# Side-chain swaps in a minibinder for a periplasmic heavy metal sensor

The target is a periplasmic heavy metal sensor from Gemmataceae, or possibly one domain of it.

Target sequence: MFQTFRLARLAVGMSILLAMTAFRPPVVDQLVEDLREWPCLQQQLQTEQRRTEILDHANLRLRQRILHKEHLVALLIEGECSLAQVTEEFWQSMQSDPGYLTVLRHHYPGSNDYEKTLANVLHHVQFQVQQLPPAEQARVWKRLEAERQQLVLGRYAWEH

The site is mostly helical, mixing greasy target residues such as L55, L62, I66 and F127 with charged ones such as R51, R61 and R63. The binder is a two-helix protein of 63 residues.

Starting binder: MSPSREARKRMRLYMFVPEALAEAIQEVEEEAERRGGMSEAEFQRKVAEGVAERVARYLRQEQ

Folding the sequences together gives this model.
């Protein structure tokens, strides 16, 4: 029962993530509009002020993490860092963020947390590599596939 | 706005959404613990609201 309840909540989270990963402003605008129409005005104004402070702090943390991950992935694409190095950095970053570990474990494919983290890194590469010419994209993906195969053979025992 | 700048903003939003989802889930789970439980319907609604709030605020901050 506890396992089933957790999975149901996380399945909802994964559905929301899928809907928003394509960046669809009308969906975002509708959700924000619904929030504004529901609460009792006076108590919600006080609650919304505290929530604004909480959300500003959270968004600053997330923005800094995103920029850091973007930089790591840029180095990976350029060949300045290995896939192993970037995957370890993503993993270390997630250990301080238990909510993201939950999303990782249910959103990304893999038989263990290492493989899921690797899938997460490659998903970030997919977004960033699209700015490159197709021939360069192909060279990046060929290199990363070779590195991925090496990691599966060499790193699996380390995570366990 | 230039095409490469617009593309970078879109990429950063795609990276932000999973982080925002994670924060929203954790926040609602903590609320559910404080309250001694929460229905599945209420949980789903609050997570969606939390993601929407974070994304909307993020988009305003990118201005």
């Amino acid at each position: 029962m506890f396992q089933t309840f957790r999975l149901a909540r996380l399945a909802v989270g994964m559905s929301i993530l899928l809907a928003m990963t394509a960046f669809r402003p009308p969906v975002v605008d509708q959700l924000v509009e619904d929030l504004r129409e529901w609460p009792c005005l006076q108590q919600q104004l006080q609650t919304e002020q505290r929530r604004t402070e909480i959300l500003d702090h959270a968004n600053l943390r997330l923005r800094q993490r995103i920029l850091h991950k973007e930089h790591l992935v840029a180095l990976l694409i350029e060949g300045e860092c290995s896939l192993a190095q970037v995957t370890e950095e993503f993993w270390q970053s997630m250990q301080s963020d238990p909510g993201y570990l939950t999303v990782l474990r249910h959103h990304y494919p893999g038989s263990n947390d290492y493989e899921k983290t690797l899938a997460n890194v490659l998903h970030h590469v997919q977004f960033q590599v699209q700015q490159l010419p197709p021939a360069e994209q192909a060279r990046v993906w060929k290199r990363l596939e070779a590195e991925r195969q090496q990691l599966v053979l060499g790193r699996y025992a380390w995570e366990h | 706005m230039s095409p490469s700048r617009e593309a970078r903003k879109r990429m950063r939003l795609y990276m932000f959404v999973p982080e925002a989802l994670a924060e929203a889930i954790q926040e609602v789970e903590e609320e559910a613990e404080r309250r001694g439980g929460m229905s599945e319907a209420e949980f789903q609604r609050k997570v969606a609201e939390g993601v929407a709030e974070r994304v909307a605020r993020y988009l305003r901050q990118e201005q």

All structures and binding effects here are computed, and none is measured. Each variant makes its swaps in the incumbent, the best binder so far, and is compared with it.

## V to T at position 55

What consequence does V to T at position 55 have for predicted binding? Essentially none, so the incumbent stays. Neither side chain keeps steady contact with the target from this spot on the binder's second helix.

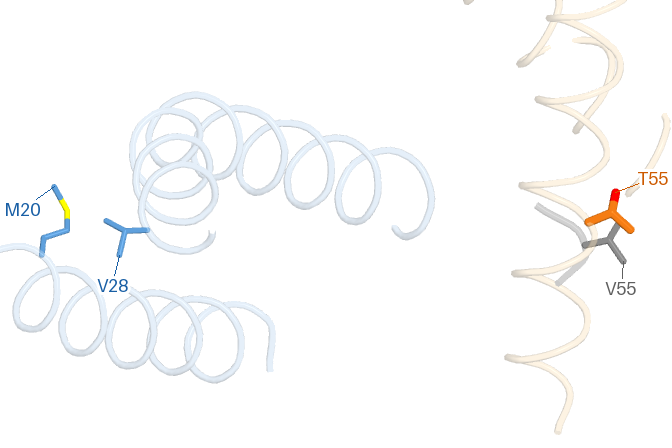
V to T at position 55 near target M20 and V28, with the old side chain gray, the new one orange and target residues blue. These views use one predicted model apiece and draw its polar contacts as dashes; the text counts only contacts that most of the models share.

## V to I at position 17

If we swap V to I at position 17, do we lose predicted affinity? No, it is about level, and the incumbent stands. The valine, on the binder's first helix, has no lasting target contact. The variant's placement is uncertain, so the isoleucine's contacts are unknown.

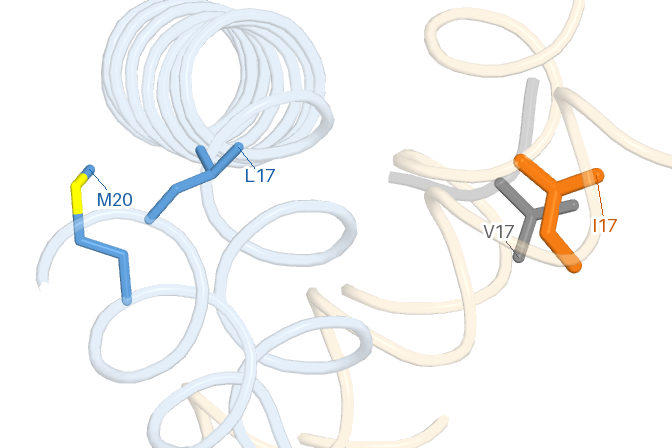
V to I at position 17, with target L17 and M20.

## A to F at position 52

In the model, does A to F at position 52 tighten or loosen the complex? Neither, and the swap is dropped. The second-helix alanine only grazes target L35, and no reliable pose shows where the larger ring goes.

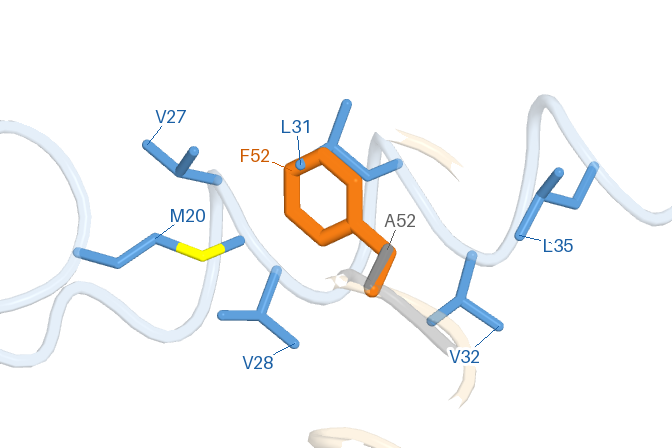
A to F at position 52, laid onto the earlier pose, with target residues including L31, V32 and L35.

## R to L at position 10

How does R to L at position 10 affect predicted binding? Hardly at all, so the incumbent remains. The first-helix arginine just brushes target F23. The variant cannot be placed with confidence, but the charge appears dispensable.

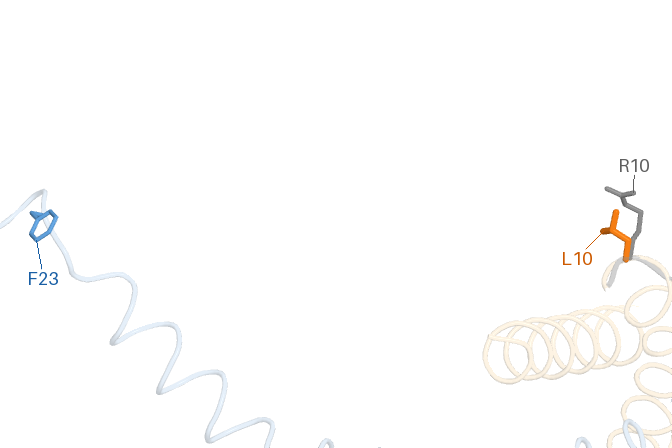
R to L at position 10, with target F23.

## R to A at position 10 and M to I at position 38

Does combining R to A at position 10 with M to I at position 38 cost predicted affinity? No, it holds roughly steady, and neither swap is kept. Binder A10 has no steady target contact, nor does either residue at loop position 38. The pose shifts and binder Y14 meets target H123, without evident benefit.

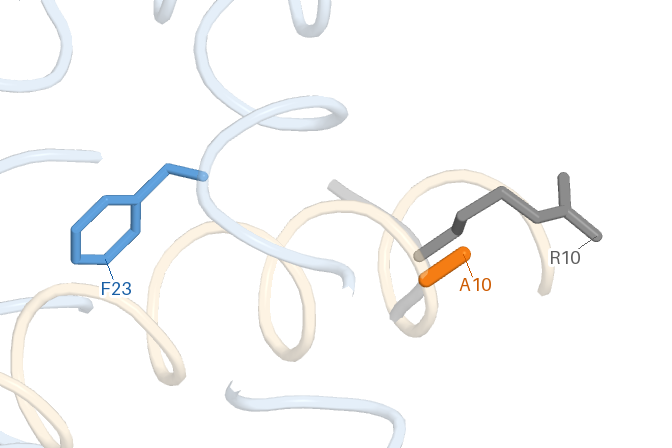
R to A at position 10, with target F23.

## Y to L at position 14

Does Y to L at position 14 tighten or loosen the modelled complex? It loosens it, and the tyrosine stays. That first-helix ring lies against target F23 and F127, whereas the leucine variant has no dependable pose. Leucine may be a poor substitute for tyrosine in this aromatic patch.

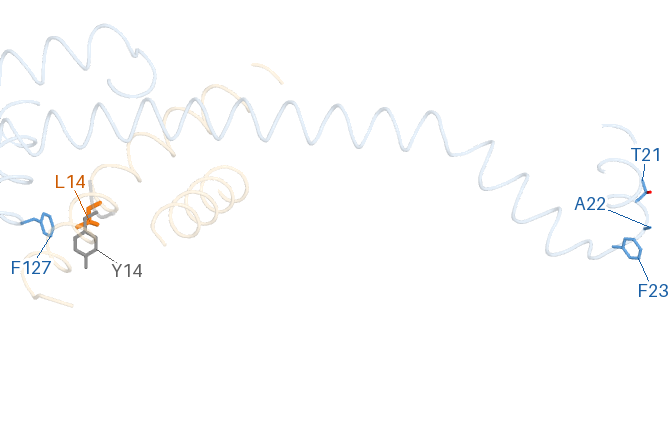
Y to L at position 14, with target T21, A22, F23 and F127.

## R to Y at position 57

What does R to Y at position 57 do to predicted binding? Binding becomes stronger, and this variant is the new incumbent. On the second helix, the arginine packs against target T52 and L55, hydrogen-bonds to T52 and forms a salt bridge with D56. The tyrosine lies across target L55, D56 and N59 and hydrogen-bonds to D56. Its ring probably covers this partly greasy surface better while still offering the acid a polar partner.

The pose also shifts. Binder E19 gains a hydrogen bond to target Y100 and moves away from the like charge of D97, while binder E23 and I25 reach target Y100 and G99 respectively. These changes may contribute too.

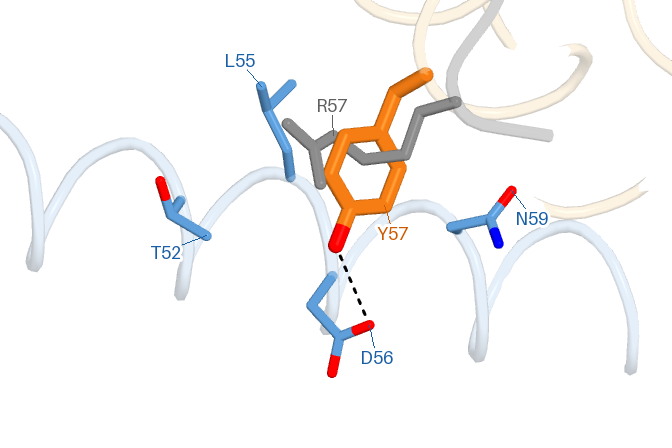
R to Y at position 57, with target T52, L55, D56 and N59.

## E to F at position 62

If we make E to F at position 62, do we lose predicted affinity? Yes, it falls sharply, and the swap is discarded. The glutamate, at the end of the binder's second helix, forms a salt bridge with target R63. Phenylalanine cannot supply that charge, and no trustworthy pose emerges.

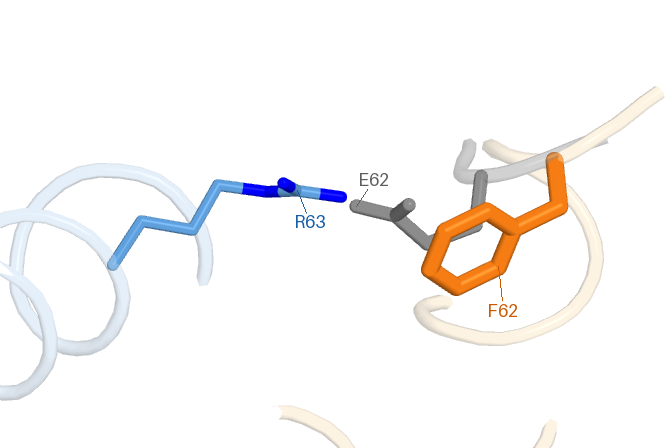
E to F at position 62, laid onto the earlier pose, with target R63.

## Y to F at position 14

In the model, does Y to F at position 14 tighten or loosen the complex? It loosens it, so the incumbent stays. The tyrosine packs against target F127, which phenylalanine only skims. In the shifted pose, binder E23 gains a salt bridge to target R65, but binder E19, E23 and I25 lose contacts at target G99 and Y100. Since leucine also falls short, the hydroxyl seems to matter along with the ring.

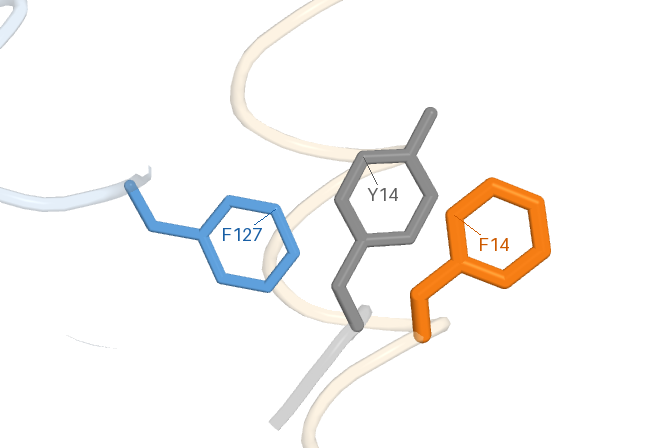
Y to F at position 14, with target F127.

## Y to R at position 14 and I to V at position 25

What follows for predicted binding from Y to R at position 14 together with I to V at position 25? It becomes much weaker, and both swaps are dropped. In the incumbent, Y14 rests on target F127, and first-helix I25 on target G99 and T102. The variant has no reliable pose. Losing the tyrosine is costly in other variants, but the shorter valine may share the blame.

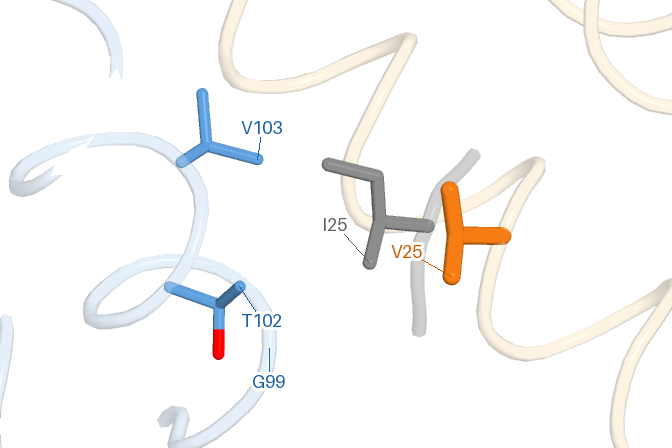
I to V at position 25, with target G99, T102 and V103.

## E to Y at position 53

Do we lose predicted affinity with E to Y at position 53? Yes, a great deal, so the glutamate stays. From the second helix it forms a salt bridge with target R51 and packs against L55. The variant's pose is unresolved, but the missing negative charge is a plausible cause.

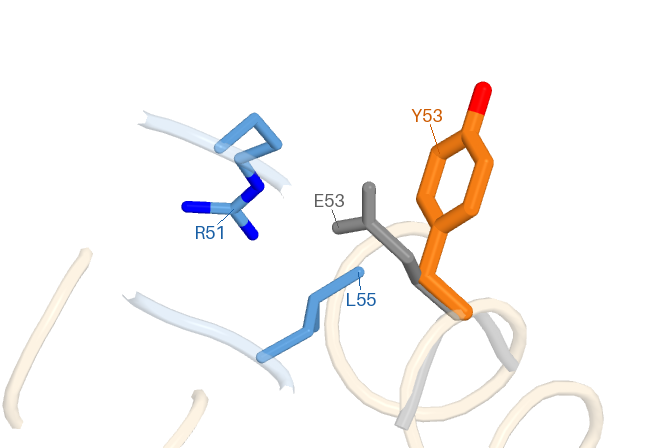
E to Y at position 53, laid onto the earlier pose, with target R51 and L55.

## A to Y at position 20

Does A to Y at position 20 tighten or loosen the modelled complex? It loosens it greatly, and the incumbent stands. The first-helix alanine lightly touches target L62. There may be no room for a ring here, though without a credible pose crowding remains an inference.

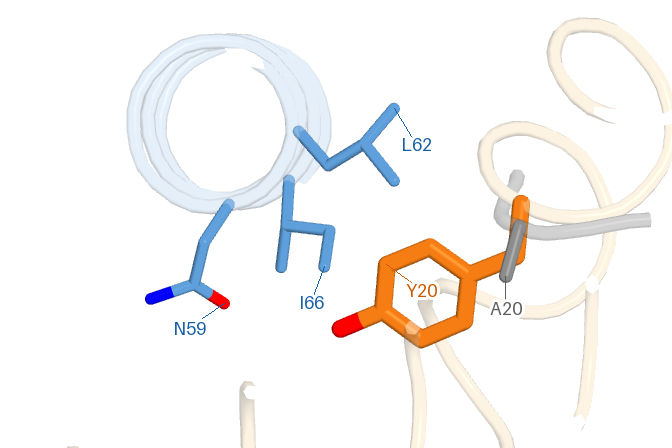
A to Y at position 20, laid onto the earlier pose, with target N59, L62 and I66.

## E to S at position 62

What consequence does E to S at position 62 have for predicted binding? Binding becomes weaker, and the swap is not kept. Serine cannot replace the salt bridge to target R63, and the pose is uncertain. With both a small polar residue and a large greasy one faring worse, the charge is probably what counts.

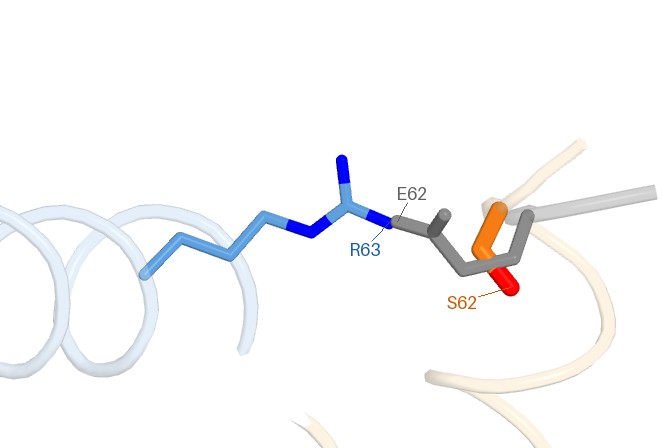
E to S at position 62, with target R63.

## R to M at position 12 and M to W at position 15

If we make R to M at position 12 and M to W at position 15, do we lose predicted affinity? No, we gain it, and this variant becomes the incumbent. Both sit on the first helix. Binder R12 forms a salt bridge with target E70, whereas M12 only brushes I66, L67 and E70. Binder M15 packs against target I66 and H124; W15 keeps these, adds K69, E70, V73 and F90, and hydrogen-bonds to Q128.

As the pose moves, binder R8 takes over the bridge to target E70, while binder E19 and E23 lose contacts with target Y100. The tryptophan's broad surface is an appealing explanation, but neither swap is tested alone.

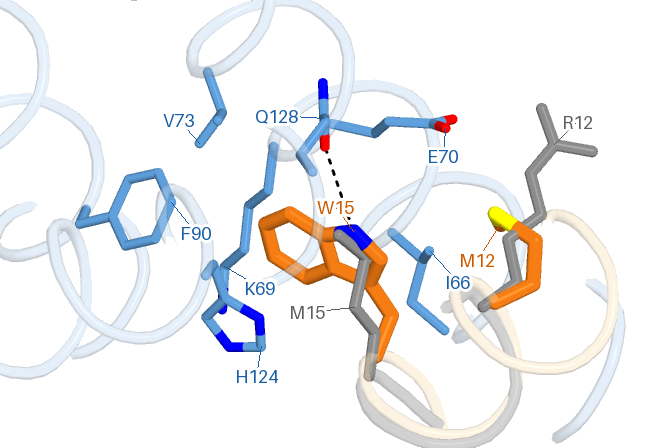
M to W at position 15 and R to M at position 12, with the old binder laid onto the new pose and target residues including I66, E70 and H124.

## E to T at position 23

In the model, does E to T at position 23 tighten or loosen the complex? It loosens it severely, so the incumbent remains. The first-helix glutamate forms salt bridges with target R61 and R65 and packs against L62. Short, neutral threonine scarcely reaches L62 and R65, and binder E27 also loses its bridge to target R51. New contacts at target R24 and V28 apparently cannot offset the lost charge pairs.

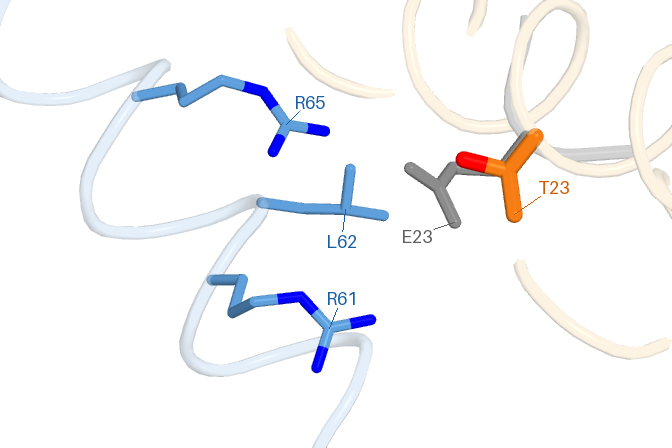
E to T at position 23, with target R61, L62 and R65.

## P to L at position 18

How does P to L at position 18 affect predicted binding? Binding becomes much stronger, making this variant the incumbent. The proline packs against target L17 and Y100, and the leucine against H107. In the shifted pose, binder Y14 hydrogen-bonds to target H107 and packs against H123, and binder M11 returns to target F127, although binder R8 and R10 lose salt bridges. Proline lacks a backbone NH and tends to bend helices, so replacing it may let the first helix sit better.

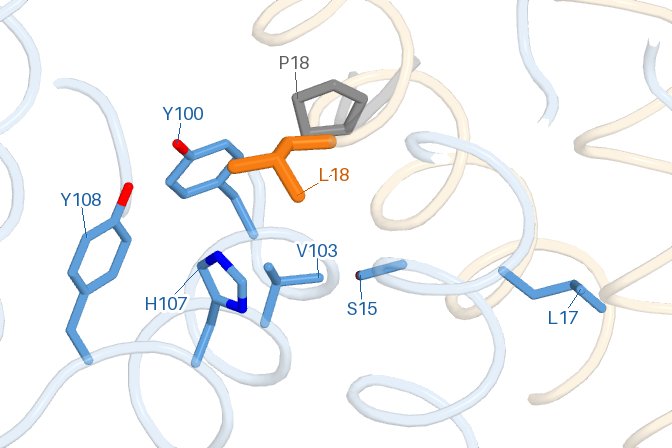
P to L at position 18, with target residues including L17, Y100 and H107.

## R to N at position 10 and L to F at position 18

Does R to N at position 10 plus L to F at position 18 cost predicted affinity? No, it is about the same, and the incumbent stays. Neither residue at position 10 holds a steady target contact. Binder F18 keeps the leucine's contact with target H107 and adds Y100, V103 and Y108. However, binder Y14 loses its hydrogen bond to H107 and binder E23 leaves target L62, so gains and losses may cancel.

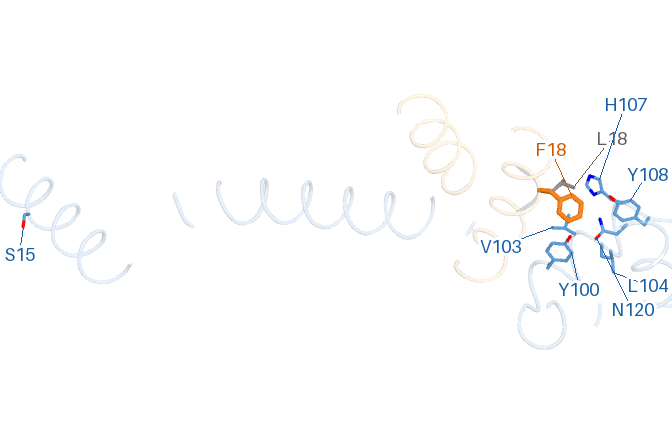
L to F at position 18, with target residues including Y100, V103, H107 and Y108.

## F to L at position 43

Does F to L at position 43 tighten or loosen the modelled complex? Neither, and the swap is left out. The second-helix phenylalanine has no steady target contact in the incumbent, and leucine merely grazes target R6 and L10.

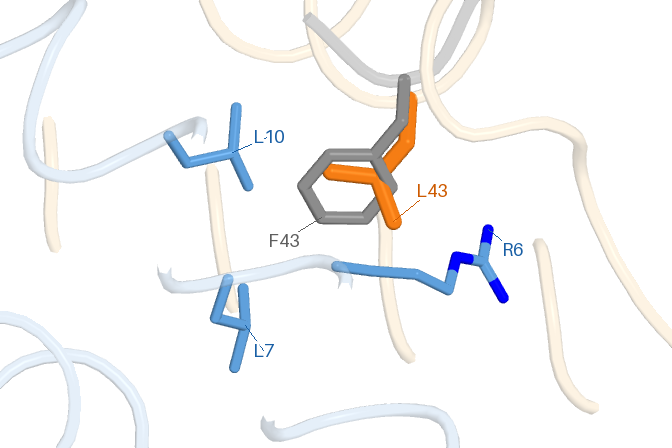
F to L at position 43, with target R6, L7 and L10.

## What this target wants from a binder

The best design carries R to M at position 12, M to W at position 15, P to L at position 18 and R to Y at position 57. It is predicted to bind far better than the start, with a confidently modelled interface.

Final binder: MSPSREARKRMMLYWFVLEALAEAIQEVEEEAERRGGMSEAEFQRKVAEGVAERVAYYLRQEQ

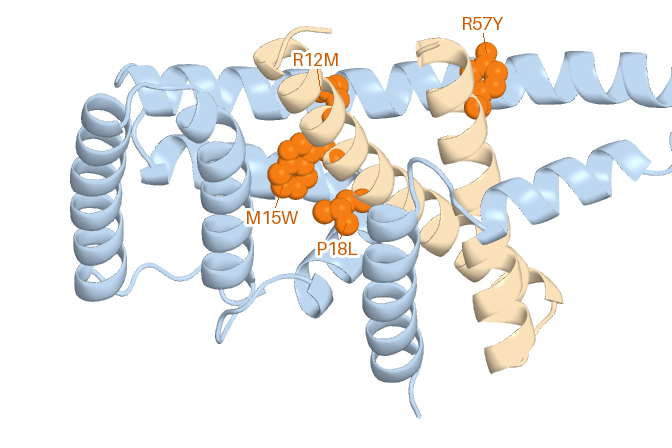
The final complex, with the target pale blue, the binder pale orange and side chains that differ from the start as orange spheres.

The predictions favor a first helix that presents large hydrophobic and aromatic side chains. Binder Y14 hydrogen-bonds to target H107 and packs against H123 and F127. Binder W15, favored together with M12, now covers target I66, H123, H124 and F127, while binder F16, never varied, lies on target L62 and I66. Position 18 suits leucine, and phenylalanine does about as well alongside N10. On the second helix, position 57 favors tyrosine, which combines packing with a hydrogen bond to target D56.

They also favor glutamates facing the target's arginines: binder E23 at R61, E53 at R51 and E62 at R63. Binder E19 pairs with target R65 and K69, though it is untested.

The things to avoid, by these predictions, are neutral replacements at binder positions 23, 53 and 62, loss of the tyrosine at 14, proline at 18 and a bulky ring at 20. The swaps tried at binder positions 10, 17, 38, 43, 52 and 55, which have little target contact, make little computed difference.